# Mutations of a nanobody against a Kineococcus cupin protein

The target is the (S)-ureidoglycine aminohydrolase cupin domain-containing protein from Kineococcus.

Target sequence: MSWYAGNADLDGADDGGWFFGRFMAGRVPALTSDEVEVKWARLAPGSRDDRWSGPEPQTSLVVLVSGSQRLVFREGEAHLCRPGDYVVWFPGDEHTWQSSETEETTTITVRWPSAVE

Starting nanobody, numbered sequentially rather than by an antibody scheme: QVQLQESGGGLVQAGGSLRLSCAASGTISSNSAMGWYRQAPGKERELVASILGKRYTYYADSVKGRFTISRDNAKNTVYLQMNSLKPEDTAVYYCAVRIRSRTQGGGDELYWGQGTQVTVSS

A model of the two together, with the target as the first chain:
Amino acid sequence: MSWYAGNADLDGADDGGWFFGRFMAGRVPALTSDEVEVKWARLAPGSRDDRWSGPEPQTSLVVLVSGSQRLVFREGEAHLCRPGDYVVWFPGDEHTWQSSETEETTTITVRWPSAVE
Amino acid sequence: QVQLQESGGGLVQAGGSLRLSCAASGTISSNSAMGWYRQAPGKERELVASILGKRYTYYADSVKGRFTISRDNAKNTVYLQMNSLKPEDTAVYYCAVRIRSRTQGGGDELYWGQGTQVTVSS
């Protein structure tokens, strides 16, 4: 038996919503991976990060679960307005973001790789 | 907190080479991304190269094939080998480290060095 089930709010609590990836090594083997990392984010109304993102050699995908989020890239922006809306970005695609001013926003982020030896 | 110190900048003729180094104080996970940015006078800071682990790299199109990023995790040091330098490469070069955020609602933590000047004369 190698399958595993859990809850992302619980399993990500110590890592800001990150619940799957290399950082789980030594804690939960079933949630440990070098290949991808996954974040379940619950963002209070008005949450934002106006700083341009740093050196990001990974590819990232964010999917809106509820609420709304705006991501601003150098050349344009993406508005995630309904469940299932997504944006993918690649190394060098620096961005900022803002979530809904009026309600909690929930997203799932997948980015890869999580680690490389 | 992470502190970053760049070295290796200077004046060089077009076609020449320089190697930048950036030493990090404190503990940095091999899972943290490190990279180099540059800023020329009157321009926005731009990402030049980044590395995750020892070999997962990104390069801006303007430097691809000429610059090489590498990392020595035992020394907490990232390097930028800059070959075939052009006057357009003249800038202050900044080292950066990105650390995965451990707080809800925050983006990754980003630390910057003080910068080192690279000047390429024609």

All structures here are modeled, and every effect on binding is a prediction drawn from them, not a measurement.

## CDR3 and its neighboring loops

Round 1 introduces R100->K and Q104->Y, and the binder is predicted to bind the target more readily. Both mutations lie in CDR3. K100 keeps the arginine's packing against target W18 and F23 and adds a salt bridge to target E37, despite the nearby positive charge of target R111. Q104 only rested against target G16, whereas Y104 hydrogen-bonds to target D9 and the backbone of W40 and R42. Either gain could explain the result, and both mutations are carried forward.

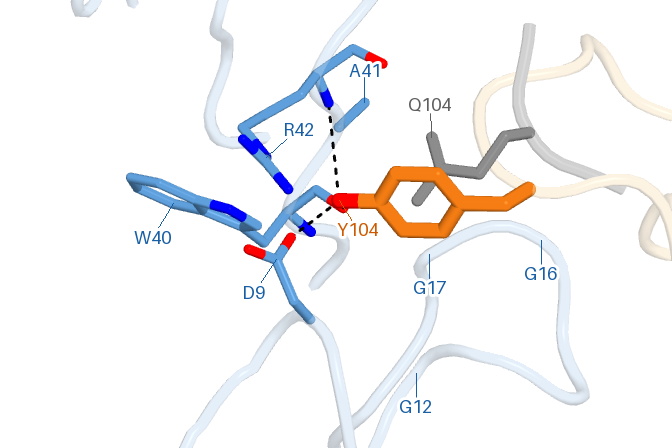
Q104->Y near target D9, G16, W40 and R42, with the old side chain gray, the new one orange and target residues blue. Only one of the repeated predictions is pictured each time, with dashes for its possible hydrogen bonds; the text goes by what most predictions agree on, which may be fewer bonds.

Round 2 pairs L52->W in CDR2 with D108->S in CDR3, and predicted binding is much weaker than for the best design so far. L52 lay against target Q58 and P113, and D108 formed a salt bridge with target R111. The variant cannot be placed reliably, so its contacts are unknown. Tryptophan may be too bulky, and serine cannot supply the charge.

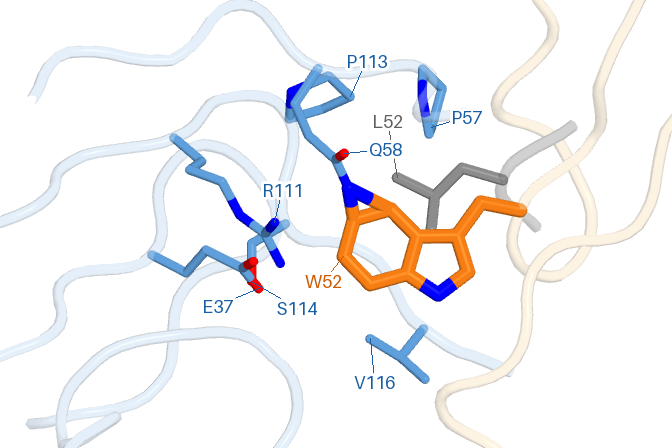
L52->W beside target P57, Q58 and P113.

In round 3, the R55->V and D108->N substitutions sharply reduce predicted affinity. In CDR2, R55 loses its hydrogen bond to the backbone of target E117, and valine instead contacts target V116. N108 keeps the backbone hydrogen bond to target R51 but not the salt bridge to target R111. Asparagine closely matches aspartate in shape, which suggests that charge matters, although R55->V may share the blame.

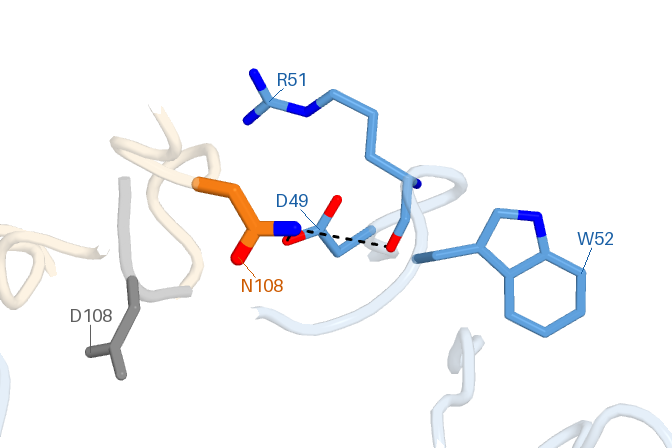
D108->N near target D49, R51 and W52, with the old binder laid onto the new pose.

Modeled affinity following round 4's G35->V in CDR1 and G105->R in CDR3 decreases greatly. G35 grazed target P55, and valine only grazes P57. G105 made a backbone hydrogen bond with target G16, whereas arginine just brushes target L43 and W97. The binder shifts on the target, perhaps because one or both sites lack room for a side chain.

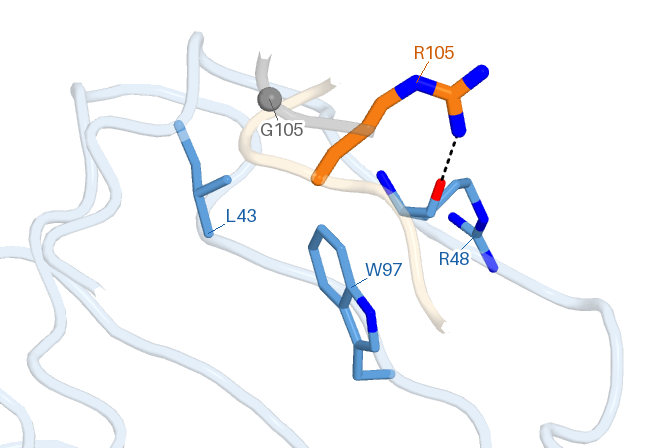
G105->R near target L43, R48 and W97, with the old binder laid onto the new pose.

Predicted binding after K100->P and Y104->G, in round 5, deteriorates severely. Proline loses the salt bridge to target E37 and the packing against F23, and scarcely reaches W18. Glycine gives up the tyrosine's hydrogen bonds. Both CDR3 positions are thus left with little grip on the target.

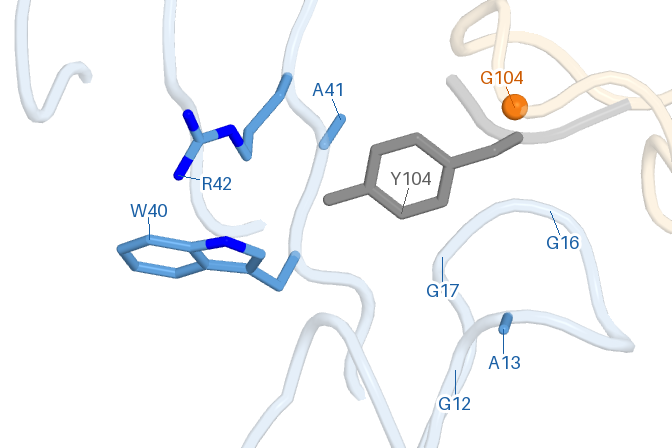
Y104->G near target G16, G17, W40 and R42.

## The target's P55–P57 loop and the CDR3 contacts

With A33->P in CDR1 and S50->D in CDR2, the round 6 binder is expected to bind far less readily. The small A33 and S50 side chains sat against target P57 and P55, respectively. No dependable model of the complex emerges. Proline may distort CDR1, or a charge may be poorly tolerated against a nonpolar proline ring.

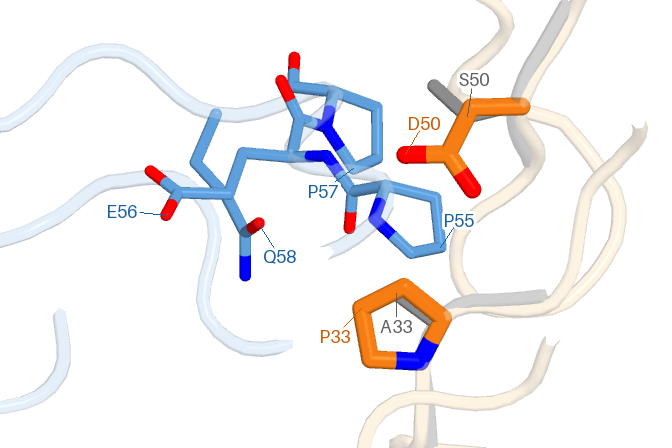
S50->D and A33->P near target P55, E56 and P57, with the variant laid onto the earlier design's pose.

For S50->F and Y104->F in round 7, the prediction is weakened binding. Position 50 trades contact with target P55 for P57. F104 still lies against target G17 and R42 but, lacking a hydroxyl, makes none of the tyrosine's hydrogen bonds. Added nonpolar surface does not appear to make up for these losses.

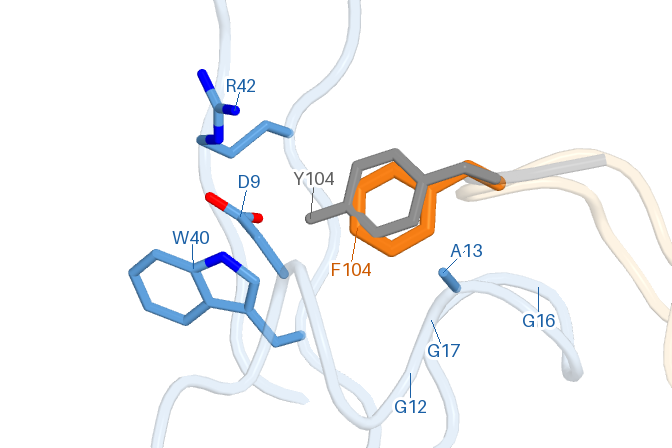
Y104->F among target D9, G17, W40 and R42.

Round 8's N31->E and D108->V substitutions greatly reduce modeled affinity. N31, in CDR1, rested against target A115, and D108 paired with target R111. The variant's position on the target is uncertain, so new contacts cannot be read. Removal of the charge at 108 is again a plausible cause.

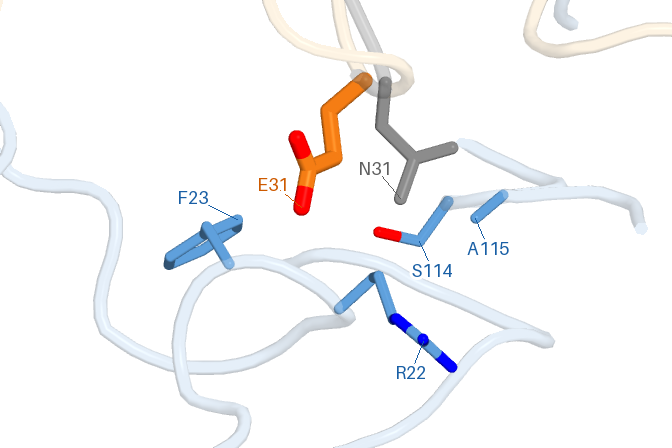
N31->E near target R22, F23, S114 and A115.

Predicted affinity following N31->S and Y104->Q, in round 9, increases over the best design so far. S31 leaves target A115 and only skims F23 and S114. The restored Q104 replaces the tyrosine's contacts with a hydrogen bond to the backbone of target G17. The mutated residues' contacts do not explain the gain, though a new salt bridge between binder E109 and target R51 may contribute. Both mutations are kept, so tyrosine at 104 is dispensable.

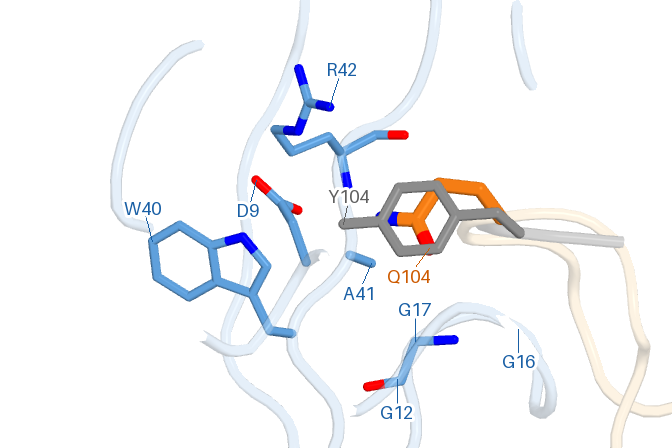
Y104->Q near target D9, G17, W40 and R42.

## CDR1 and CDR2 at the target's C-terminal tail, with CDR3

Computed binding after S31->R and L52->Y, in round 10, deteriorates. R31 reaches target W18, F23 and E37, the site used by binder K100 since round 1, and comes close to the positive target R111. Y52 exchanges target Q58, P113 and A115 for E56, P57 and V116. The binder moves, and its A33 loses target P57, suggesting that the larger side chains disturb the existing fit.

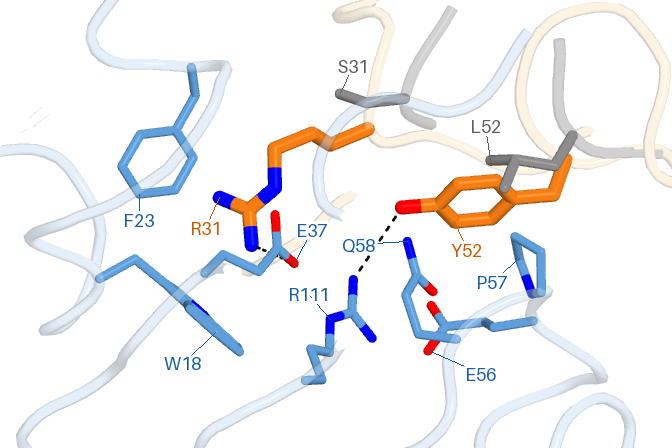
L52->Y and S31->R near target W18, F23, E37 and P57, with the old binder laid onto the new pose.

Round 11 makes Q104->L and D108->H, and the binder is predicted to bind much less readily. Leucine cannot replace the glutamine's hydrogen bond to target G17 and makes only glancing contact. H108 hydrogen-bonds through its backbone to target D49 and R51 but loses the salt bridge to R111. Binder R98 also loses its hydrogen bonds to target P55 and Q58, so the disruption spreads along CDR3.

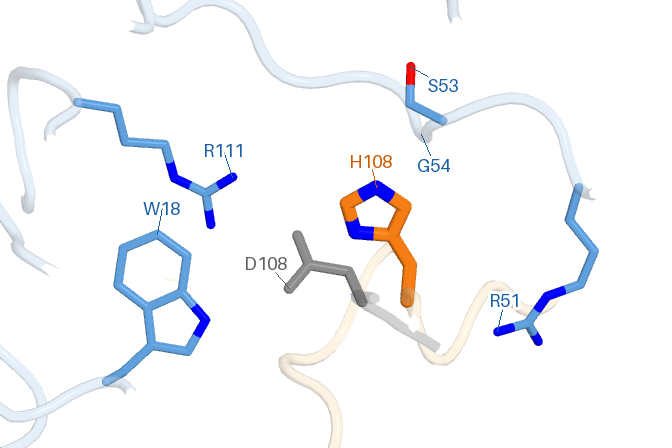
D108->H near target W18, R51 and R111.

Round 12 combines Q104->N and G107->H in CDR3, and the modeled result is weaker binding. The shorter N104 bonds to the backbone of target R42 instead of G17. G107 made only light contact, whereas histidine settles against target D49, S53 and H95 and adds hydrogen bonds. Binder S50 loses target P55, but the contacts offer no clear explanation for the decline.

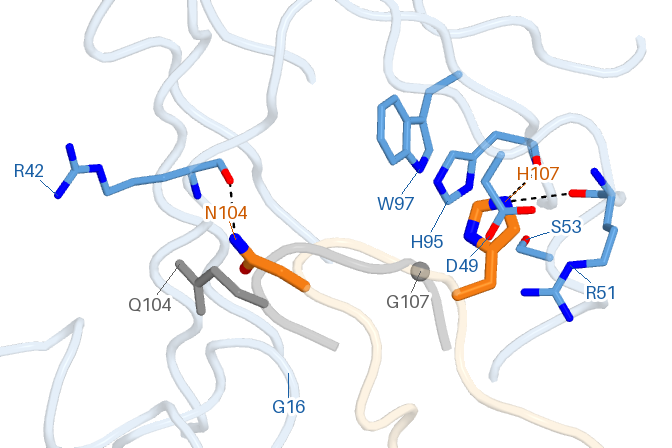
G107->H and Q104->N near target R42, D49, S53 and H95.

The S30->Y and S50->Y substitutions of round 13 strongly reduce predicted affinity. In CDR1, Y30 keeps the serine's hydrogen bond to target E117 and adds packing against R22 and A115. Y50 loses the serine's close fit to target P55, and binder Y58 comes away from target P57. Position 50 is the likelier problem, since it also changes in rounds 6 and 7.

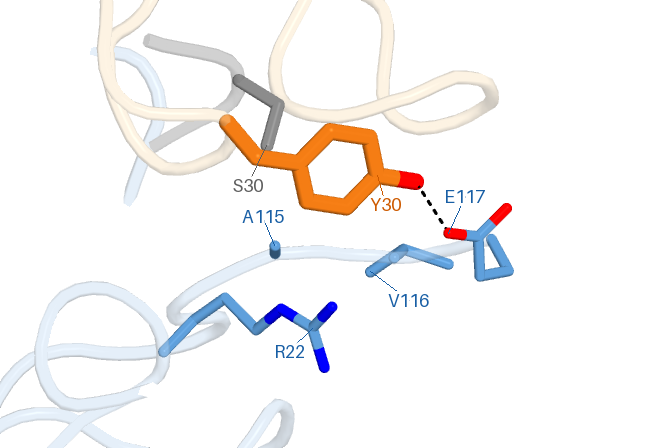
S30->Y beside target R22, A115 and E117.

Expected affinity following round 14's Y58->R in CDR2 and G107->S in CDR3 increases. R58 retains target P91 but gives up the tyrosine's contacts with P57 and G92. S107 turns the glycine's light contacts into hydrogen bonds with target D49 and W97, which suit a small hydroxyl group. Binder K54 also gains a backbone hydrogen bond with target V116. The serine is a plausible source of the gain, though it is not tested alone, and both mutations are carried forward.

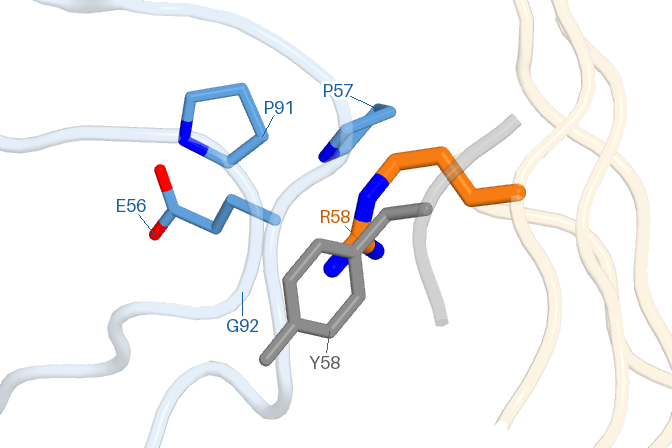
Y58->R near target P57, P91 and G92.

Predicted binding after S31->G and R55->P, in round 15, deteriorates markedly. Glycine loses the contact that S31 now makes with target R22. R55 lay along target V116 and E117 and hydrogen-bonded to their backbone. Proline, which has no backbone NH, loses those bonds, and binder S30 also releases target E117. The hold on the target's tail appears to loosen.

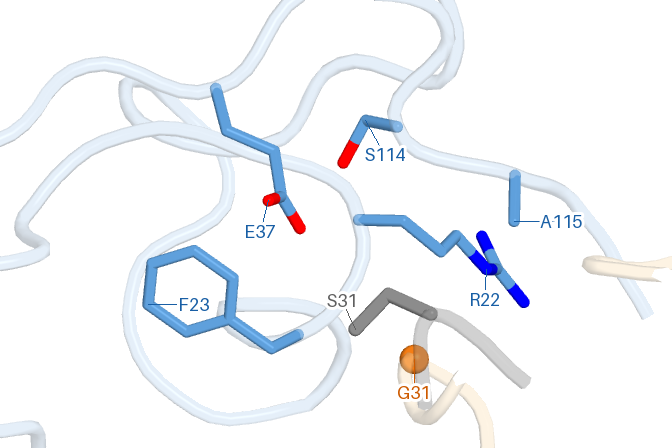
S31->G near target R22, E37 and S114.

With L52->Y and Y56->F in CDR2, the round 16 binder is predicted to bind far less readily. Y52 adds hydrogen bonds to target Q58 and the backbone of P113 and S114. F56 stays against target P113 and V116 but loses the tyrosine's hydrogen bond to the backbone of P57. Binder S30, S31 and R55 also lose contacts, so the new bonds may come at the expense of the surrounding fit.

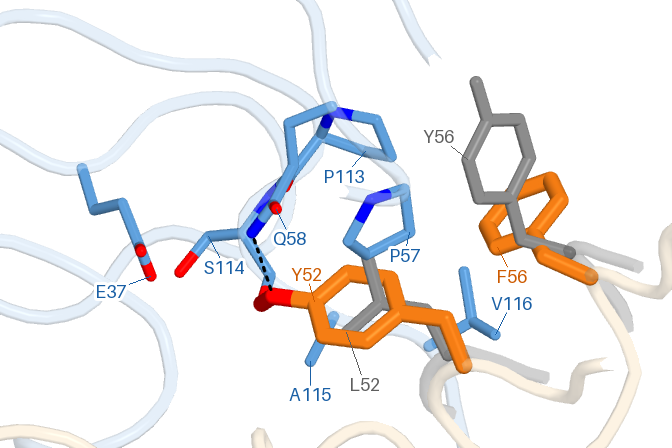
L52->Y and Y56->F among target P57, Q58, P113 and V116.

## The interface as a whole

The best design overall comes from round 14 and carries N31->S, Y58->R, R100->K and G107->S. It is predicted to bind far better than the starting nanobody, with a confidently modeled interface.

Final sequence: QVQLQESGGGLVQAGGSLRLSCAASGTISSSSAMGWYRQAPGKERELVASILGKRYTRYADSVKGRFTISRDNAKNTVYLQMNSLKPEDTAVYYCAVRIKSRTQGGSDELYWGQGTQVTVSS

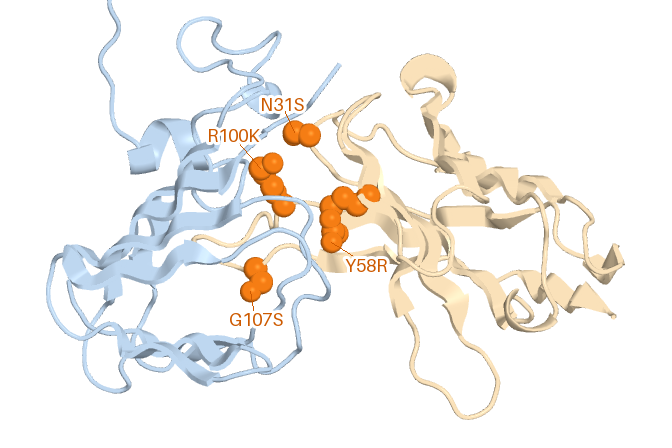
The final complex, with the target pale blue, the binder pale orange and side chains that differ from the start as orange spheres.

Because mutations come in pairs, preferences at single positions remain inferences. In CDR3, the predictions favor complementary charges: K100 against target W18, F23 and E37, D108 with target R111, and E109 with target R51. They also favor Q104, which in this design hydrogen-bonds to the backbone of target W40 and R42, glycine at 105 near target G16 and K39, and a small hydroxyl at 107 for target D49 and W97.

Along the target's P55–P57 loop, the favored binder keeps A33, G35 and S50 small, while its R98 and Y56 hydrogen-bond to the target backbone. At the target's tail, the models prefer leucine at 52 against P113–A115, with binder S30, K54 and R55 holding V116 and E117. Serine at 31 and arginine at 58 complete the favored set.

The predictions argue against removing the charge at 108, placing aromatics at 50 or 52, leaving 104 unable to hydrogen-bond through its side chain, and putting proline at 33, 55 or 100. Added contacts at one residue do not ensure better predicted binding, particularly when its neighbors lose theirs.